# A nanobody against the NucS C-terminal domain

The starting design is a nanobody (VHH) that rests its CDR2 and CDR3 loops against an endonuclease NucS C-terminal domain-containing protein from an unclassified Methanoculleus.

Target sequence: MLELHLEDVIRRNFHQLFPDLEIVDKNQHYRTRDGTYIDIFCKHKQDDKYTVIELKRDKSPSSALIQLLDYMNQIMKEFNTDKVTGILICKEIDRRTKSALGAIQGNMPEGSNISVIEFNLKMEYSCM

Starting nanobody: QVQLVESGGGMVQPGGSLRLSCAASGFTFSKTAMSWVRRAPGKGPEWVSTITPQGILKSYADSVKGRFTISRDNAKNTLYLQMNSLKPEDTALYYCATAKGILSRDYQHWGQGTQVTVSS

The predicted pose of the binder on its target:
């Protein structure tokens, strides 16, 4: 149970967490044409859409957002589509990153958006 | 038969806090994503927050981030919403609902709601 605990938990529970998505490579990070590795790369089960999931581990939320945007753009180019969504999973998003995301959302292609989801690795217990 | 019963609403001054509860029965709560949804007077439903079945992932509407915290106790089949730094615009009927997943805004079952009123 290394530093990658969050990614492993998400991958093991993926169908429960994201029932409409399917991981493209279940066993490893997806390697883009440019040689970059994406944390979790998915396609939508019923649509012609792709989803890039970026996990904030030891990076600032702003650095993770920049990486997510870069990876989404690489996938758009590789698969010749604007139908790419992004998910940023972090413990907490700071005010500056939230503001930057708001500005970006208004200018994204119609088939594309970014969602921010918080993780909570502390809550696994019952009160018993 | 799915049953969701919200409680914990009330009247509070701006800046105050409330904690909502939702008692669930009739389905496997620990395997179901849950949401809070609110409806202000004269307005349609507004998504507030969603939590995954085991609580690993949580999401919030921009209007409540940093002020509201969703949580769950699967041993007690209970969903919670801790609301801090309440504002008049938080005045609404708050529902808990079953959701298909963290990204879904499609709710299969709803409770009756609990009223939250924020006024001086």
């Amino acid at each position: 149970m290394l530093e990658l605990h969050l990614e492993d938990v998400i991958r093991r529970n993926f169908h429960q967490l994201f029932p409409d998505l399917e991981i493209v490579d279940k066993n490893q990070h997806y390697r883009t044409r440019d040689g970059t590795y994406i944390d979790i790369f998915c396609k939508h089960k019923q649509d012609d859409k792709y989803t890039v999931i970026e996990l904030k581990r030891d990076k600032s939320p702003s650095s993770a957002l920049i990486q997510l945007l870069d990876y989404m753009n690489q996938i758009m180019k590789e698969f010749n589509t604007d139908k790419v969504t992004g998910i940023l999973i972090c413990k907490e998003i700071d005010r500056r990153t939230k503001s930057a995301l708001g500005a970006i959302q208004g200018n994204m292609p119609e088939g594309s958006n970014i969602s921010v989801i918080e993780f909570n690795l502390k809550m696994e217990y019952s009160c018993m | 038969q799915v049953q969701l019963v919200e409680s914990g609403g009330g009247m509070v001054q701006p800046g105050g806090s409330l904690r909502l509860s939702c008692a669930a029965s009739g389905f496997t709560f620990s395997k179901t994503a849950m949401s809070w949804v609110r409806r202000a007077p004269g307005k349609g439903p507004e998504w507030v927050s969603t939590i995954t079945p085991q609580g690993i992932l949580k999401s919030y509407a921009d209007s409540v981030k940093g002020r509201f915290t969703i949580s769950r106790d699967n041993a007690k089949n209970t969903l919670y919403l801790q609301m801090n730094s309440l504002k008049p615009e938080d005045t609404a009927l708050y529902y808990c609902a079953t959701a298909k997943g963290i990204l879904s805004r499609d709710y299969q079952h709803w409770g009756q709601g609990t009223q939250v009123t924020v006024s001086s």

Numbering runs sequentially along each chain rather than following an antibody scheme. In CDR2, binder I56 and K58 form backbone-to-backbone hydrogen bonds with target N120 and E118, respectively. Between them, binder L57 nestles among target L17, F18, I89, I117 and F119. From CDR3, I102 and L103 together cover target F18, I87 and I117, while framework residues Y60 and D62 meet target E118 and K98.

All structures and binding effects here come from calculation rather than experiment. Each round mutates the current lead, meaning the best design so far.

## The CDR2 and CDR3 contacts

What happens when the binder takes P53N and L57H together?

Predicted binding is far weaker, and the starting design stays. Binder P53 lies against target Q16, and L57 occupies the hydrophobic patch. The variant cannot be placed reliably, so its contacts are unknown. A polar histidine plausibly suits those oily surroundings poorly, though losing the rigid proline may also matter.

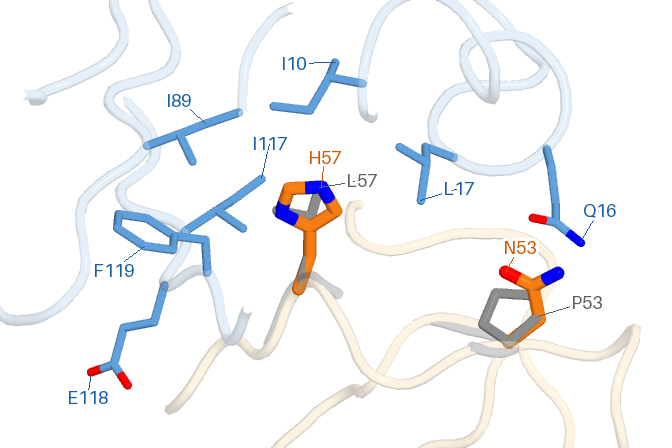
L57H and P53N, overlaid on the earlier pose near target Q16, L17, I89 and F119, with old side chains gray, new ones orange and target residues blue. Only one of the repeated predictions is pictured each time, with dashes for its possible hydrogen bonds; the text counts only contacts that most of the models share.

How does G55L alone compare with the starting design?

It is computed to be unfavorable and is dropped. Binder G55 only grazes target N120 and M123, and the leucine variant has no dependable pose. A bulky nonpolar group may be a poor neighbor for the target's asparagine.

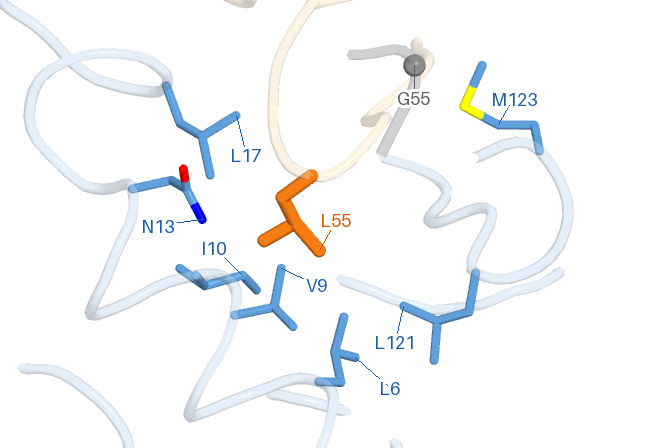
G55L, superimposed on the earlier pose, with target N13, L17, L121 and M123.

What do K31S in CDR1 and L103K in CDR3 do?

They are predicted to diminish binding sharply, so neither is kept. Binder K31 hardly reaches target Q16, whereas L103 presses against target F18 and I87. The new arrangement is uncertain, but burying a charge is costly, which makes lysine at 103 the likelier cause.

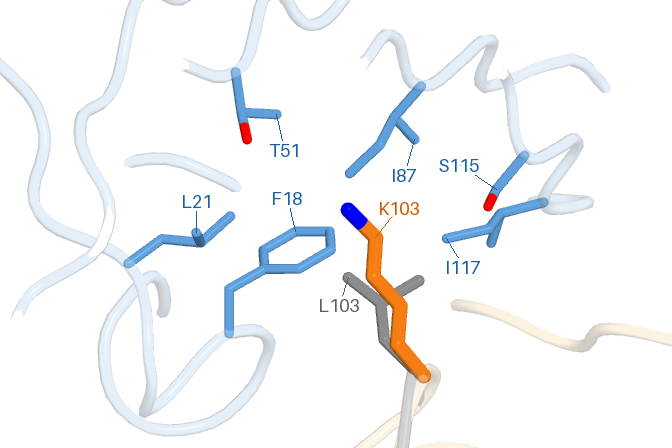
L103K, laid onto the earlier pose beside target F18, L21, I87 and I117.

Where does the combination of P53A, K58E and L103I stand?

It is inferior by the score, and the current lead is unchanged. The original residues contact target Q16, E118 and N120, and F18 and I87, respectively; their replacements cannot be located with confidence. Glutamate at binder position 58 might repel target E118, but its effect cannot be separated from the other mutations.

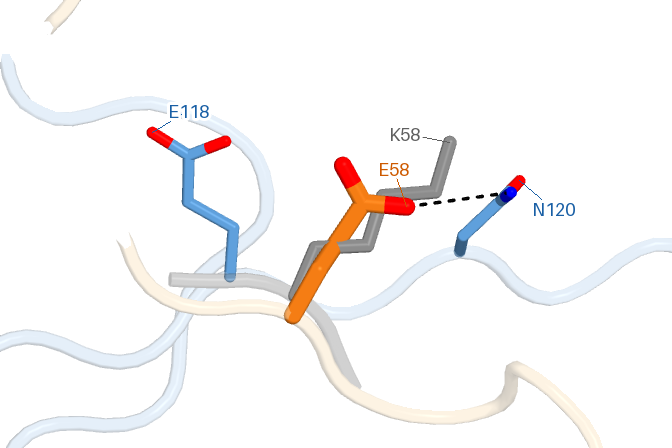
K58E with target E118 and N120.

What follows from combining Q54L, L57H and L103I?

The set is predicted to be strongly deleterious and is discarded. Binder Q54 merely brushes target Q16 and M123, while L57 and L103 both lean on target F18. No trustworthy pose emerges. L57H has now appeared in two large setbacks, which casts suspicion on it without isolating it.

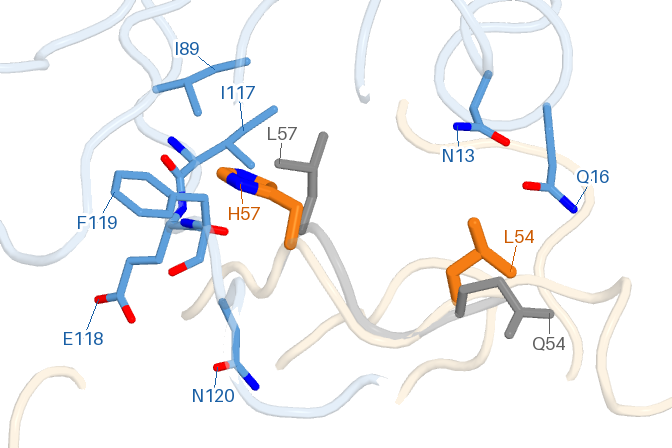
L57H and Q54L, overlaid on the earlier pose, with target N13, Q16, I117 and F119.

How does the binder respond to Q54M, G55D and K58S?

Predicted binding is stronger, and this variant becomes the current lead. Binder M54 now rests against target N13, and D55 hydrogen-bonds to target N120, which glycine scarcely reached. Binder S58 keeps the backbone bond to target E118 but gives up lysine's packing against N120. Binder P53 and L57 also lose their packing on target Q16 and L17, respectively. A polar partner for N120 may explain the gain, although all three mutations arrive together.

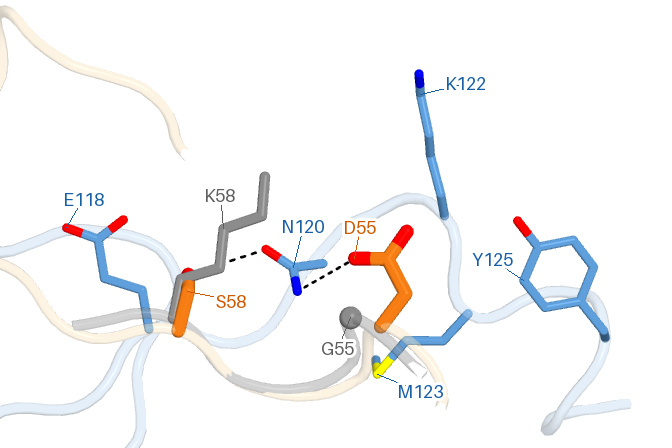
K58S and G55D with target E118, N120 and M123.

## Around target L17 and P19, and along CDR3

What is the effect of adding T52S and G101S?

The pair is predicted to boost binding and is carried forward. Binder S52 touches target L17 more lightly than threonine did, while S101 settles against target P19, which glycine only skimmed. The added CDR3 contact may outweigh the loosened one, but this round does not separate them.

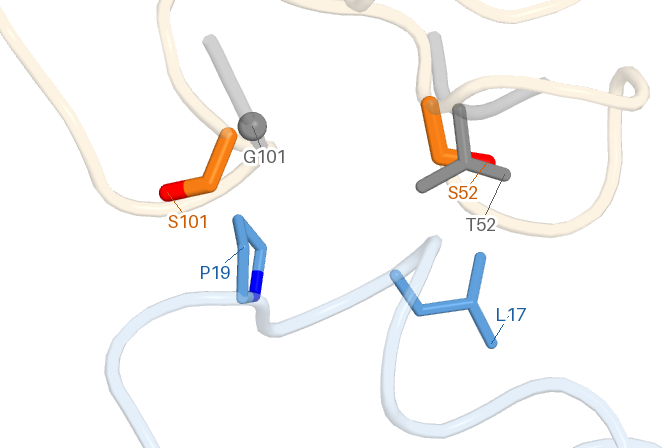
G101S and T52S with target P19 and L17.

Does D106N make a difference?

It is predicted to be neutral and is not adopted. Neither aspartate nor asparagine at this CDR3 position holds a lasting contact with the target, so removing the charge presumably matters little to the interface.

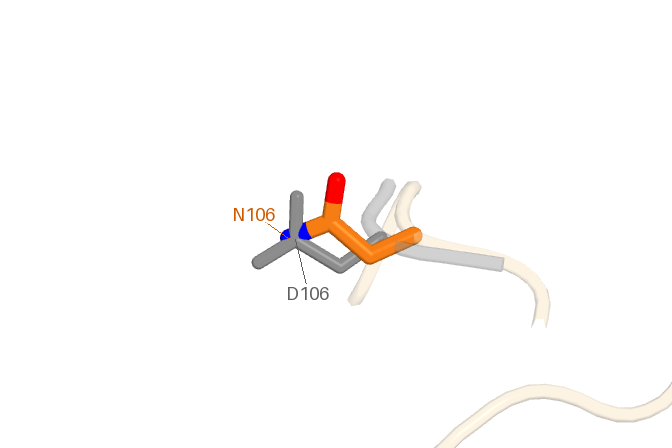
D106N, with no target residue near enough to draw.

How do I56F and S101I fare?

They are computed to be highly unfavorable, and the current lead stands. In that design, binder I56 fits against target N13, L17 and M123 while its backbone bonds to N120, and binder S101 meets target P19. Both replacements are larger, so crowding at either site is possible, though the variant's placement is too uncertain to show it.

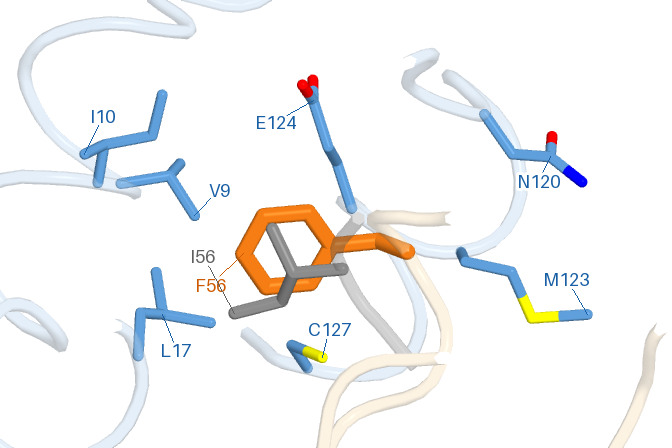
I56F with target V9, L17, N120 and M123.

What if A99V accompanies D106N?

Predicted binding is essentially unchanged, so both are left behind. Neither CDR3 position engages the target steadily, before or after mutation. Binder K100 does gain packing and a salt bridge with target D20, yet no net benefit follows, and the contacts do not explain why.

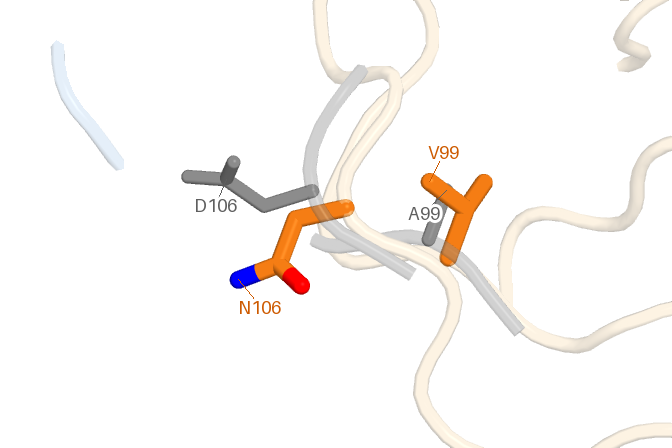
A99V and D106N, with no target residue within drawing distance.

## CDR2 along target S115 to N120

What comes of L57Y, S58G and I102M?

Predicted binding is much weaker, and the set is rejected. In the current lead, binder L57 fills the hydrophobic patch, S58 hydrogen-bonds to target E118 and N120, and binder I102 covers target F18 and I117. The variant yields no convincing pose. Tyrosine may be too large or polar, glycine may loosen the paired backbone, and methionine may fit differently from isoleucine.

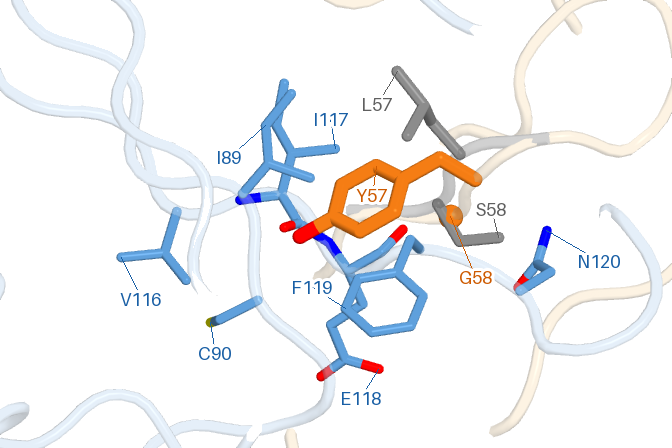
L57Y and S58G, superimposed on the earlier pose, with target I89, I117, E118, F119 and N120.

What does S59Y do on its own?

It is predicted to be beneficial and joins the current lead. Binder S59 barely reaches target V116 and I117, whereas tyrosine lies across target S115, V116 and I117 and hydrogen-bonds to S115. This broad cover of the strand apparently outweighs the loss of packing between binder I56 and target M123, and between binder D62 and target K98.

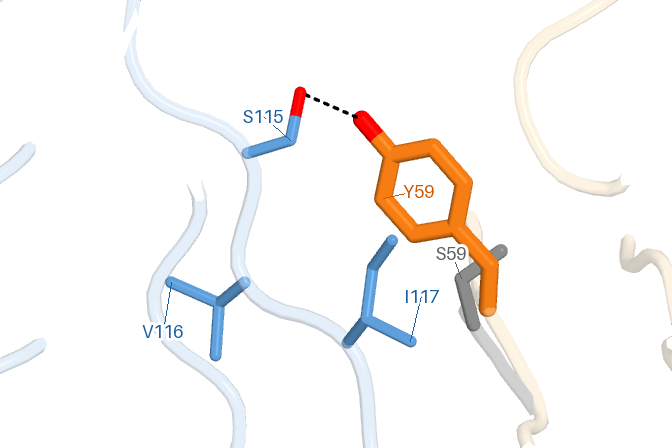
S59Y with target S115, V116 and I117.

How does Y59R compare?

Arginine is inferior by the score, so tyrosine stays. Binder R59 still lies against target I117 but loses the contacts with S115 and V116. Elsewhere, binder M54 and D62 gain packing on target L17 and K98, while binder I56 loses target N13. A flexible, charged chain seems a poor substitute for a flat ring here.

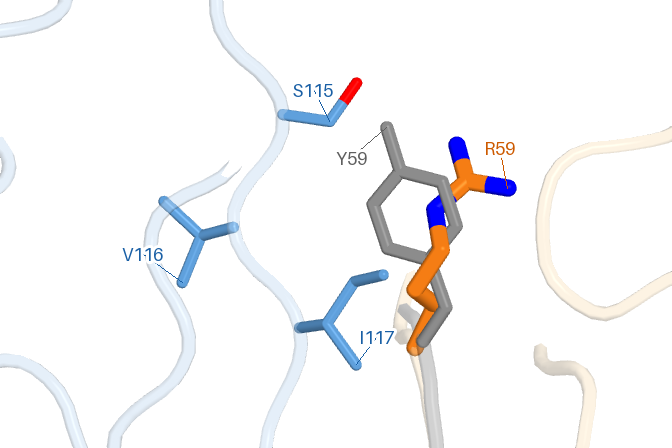
Y59R with target S115, V116 and I117.

What about S58T together with Y59S?

This pair is predicted to diminish binding and is not retained. Binder T58 keeps the backbone pairing with target E118, but exchanges the hydrogen bond to target N120 for one to the E118 backbone. Binder S59 bonds to the backbone of target V116 without tyrosine's packing. Losing the ring probably contributes, leaving threonine's own effect unresolved.

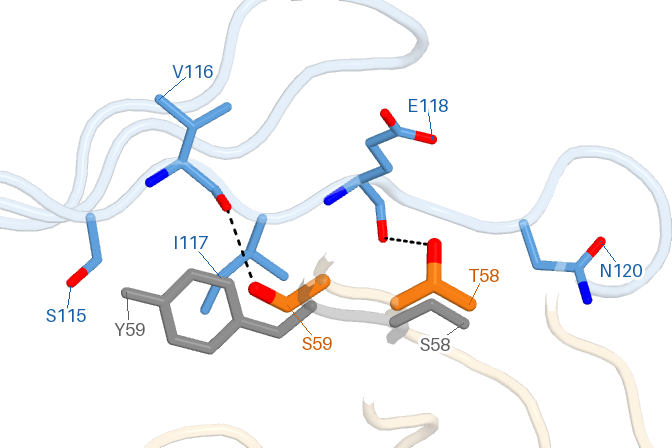
Y59S and S58T with target S115, V116, I117, E118 and N120.

What results from D55Y?

It is computed to be very unfavorable, so aspartate remains. Binder D55 hydrogen-bonds to target N120, and the tyrosine variant cannot be positioned reliably. Together with G55L, this suggests that the site suits a small or compact polar residue better than a bulky one.

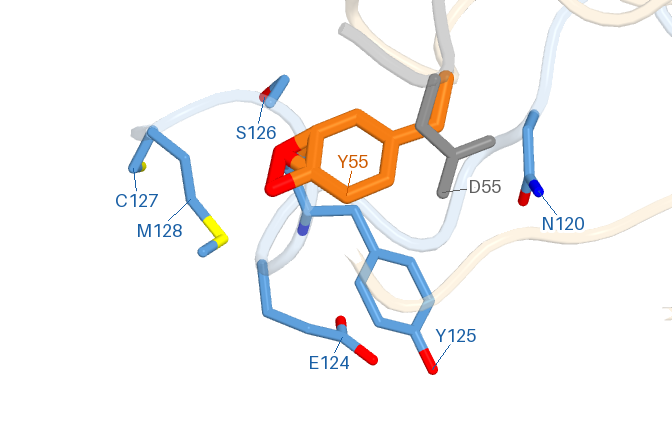
D55Y with target N120, E124, Y125 and C127.

## The whole interface

The best design overall is the one produced in the S59Y round. It carries T52S, Q54M, G55D, K58S, S59Y and G101S. Its predicted binding is far stronger than that of the starting design, and its interface is modelled with confidence.

Final nanobody: QVQLVESGGGMVQPGGSLRLSCAASGFTFSKTAMSWVRRAPGKGPEWVSTISPMDILSYYADSVKGRFTISRDNAKNTLYLQMNSLKPEDTALYYCATAKSILSRDYQHWGQGTQVTVSS

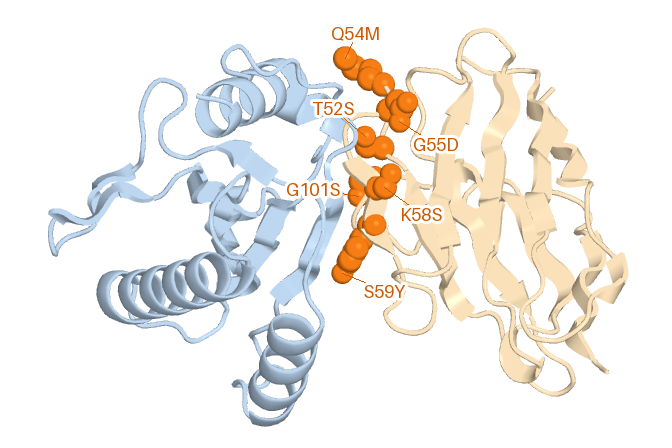
The final complex, with the target pale blue, the binder pale orange and side chains that differ from the start as orange spheres.

The predictions favor a binder that pairs its CDR2 backbone with target E118 and N120, through S58 and I56, and covers the adjoining hydrophobic surface with aliphatic side chains. Binder I56 meets target V9, N13, L17 and L121; binder L57 meets target F18, I89, I117 and F119; and binder I102 and L103 complete the cover around target F18.

Around this core, they favor compact polar residues at binder positions 55 and 58 to hydrogen-bond with target N120, and tyrosine at 59 to span target S115 to I117, with binder Y60 resting on target E118. Only the benefit of Y59 is isolated as a single-mutation gain. Binder S52, M54, D55, S58 and S101 arrive in groups, although D55Y lends separate support to keeping aspartate.

The predictions argue against bulk at binder position 55 and against trading Y59 for arginine or serine. Less certainly, because the mutations come in combinations, they discourage rings at 56 or 57, glutamate or glycine at 58, and a charge at 103. The mutations tried at 99 and 106, which lack steady target contacts, offer no predicted gain.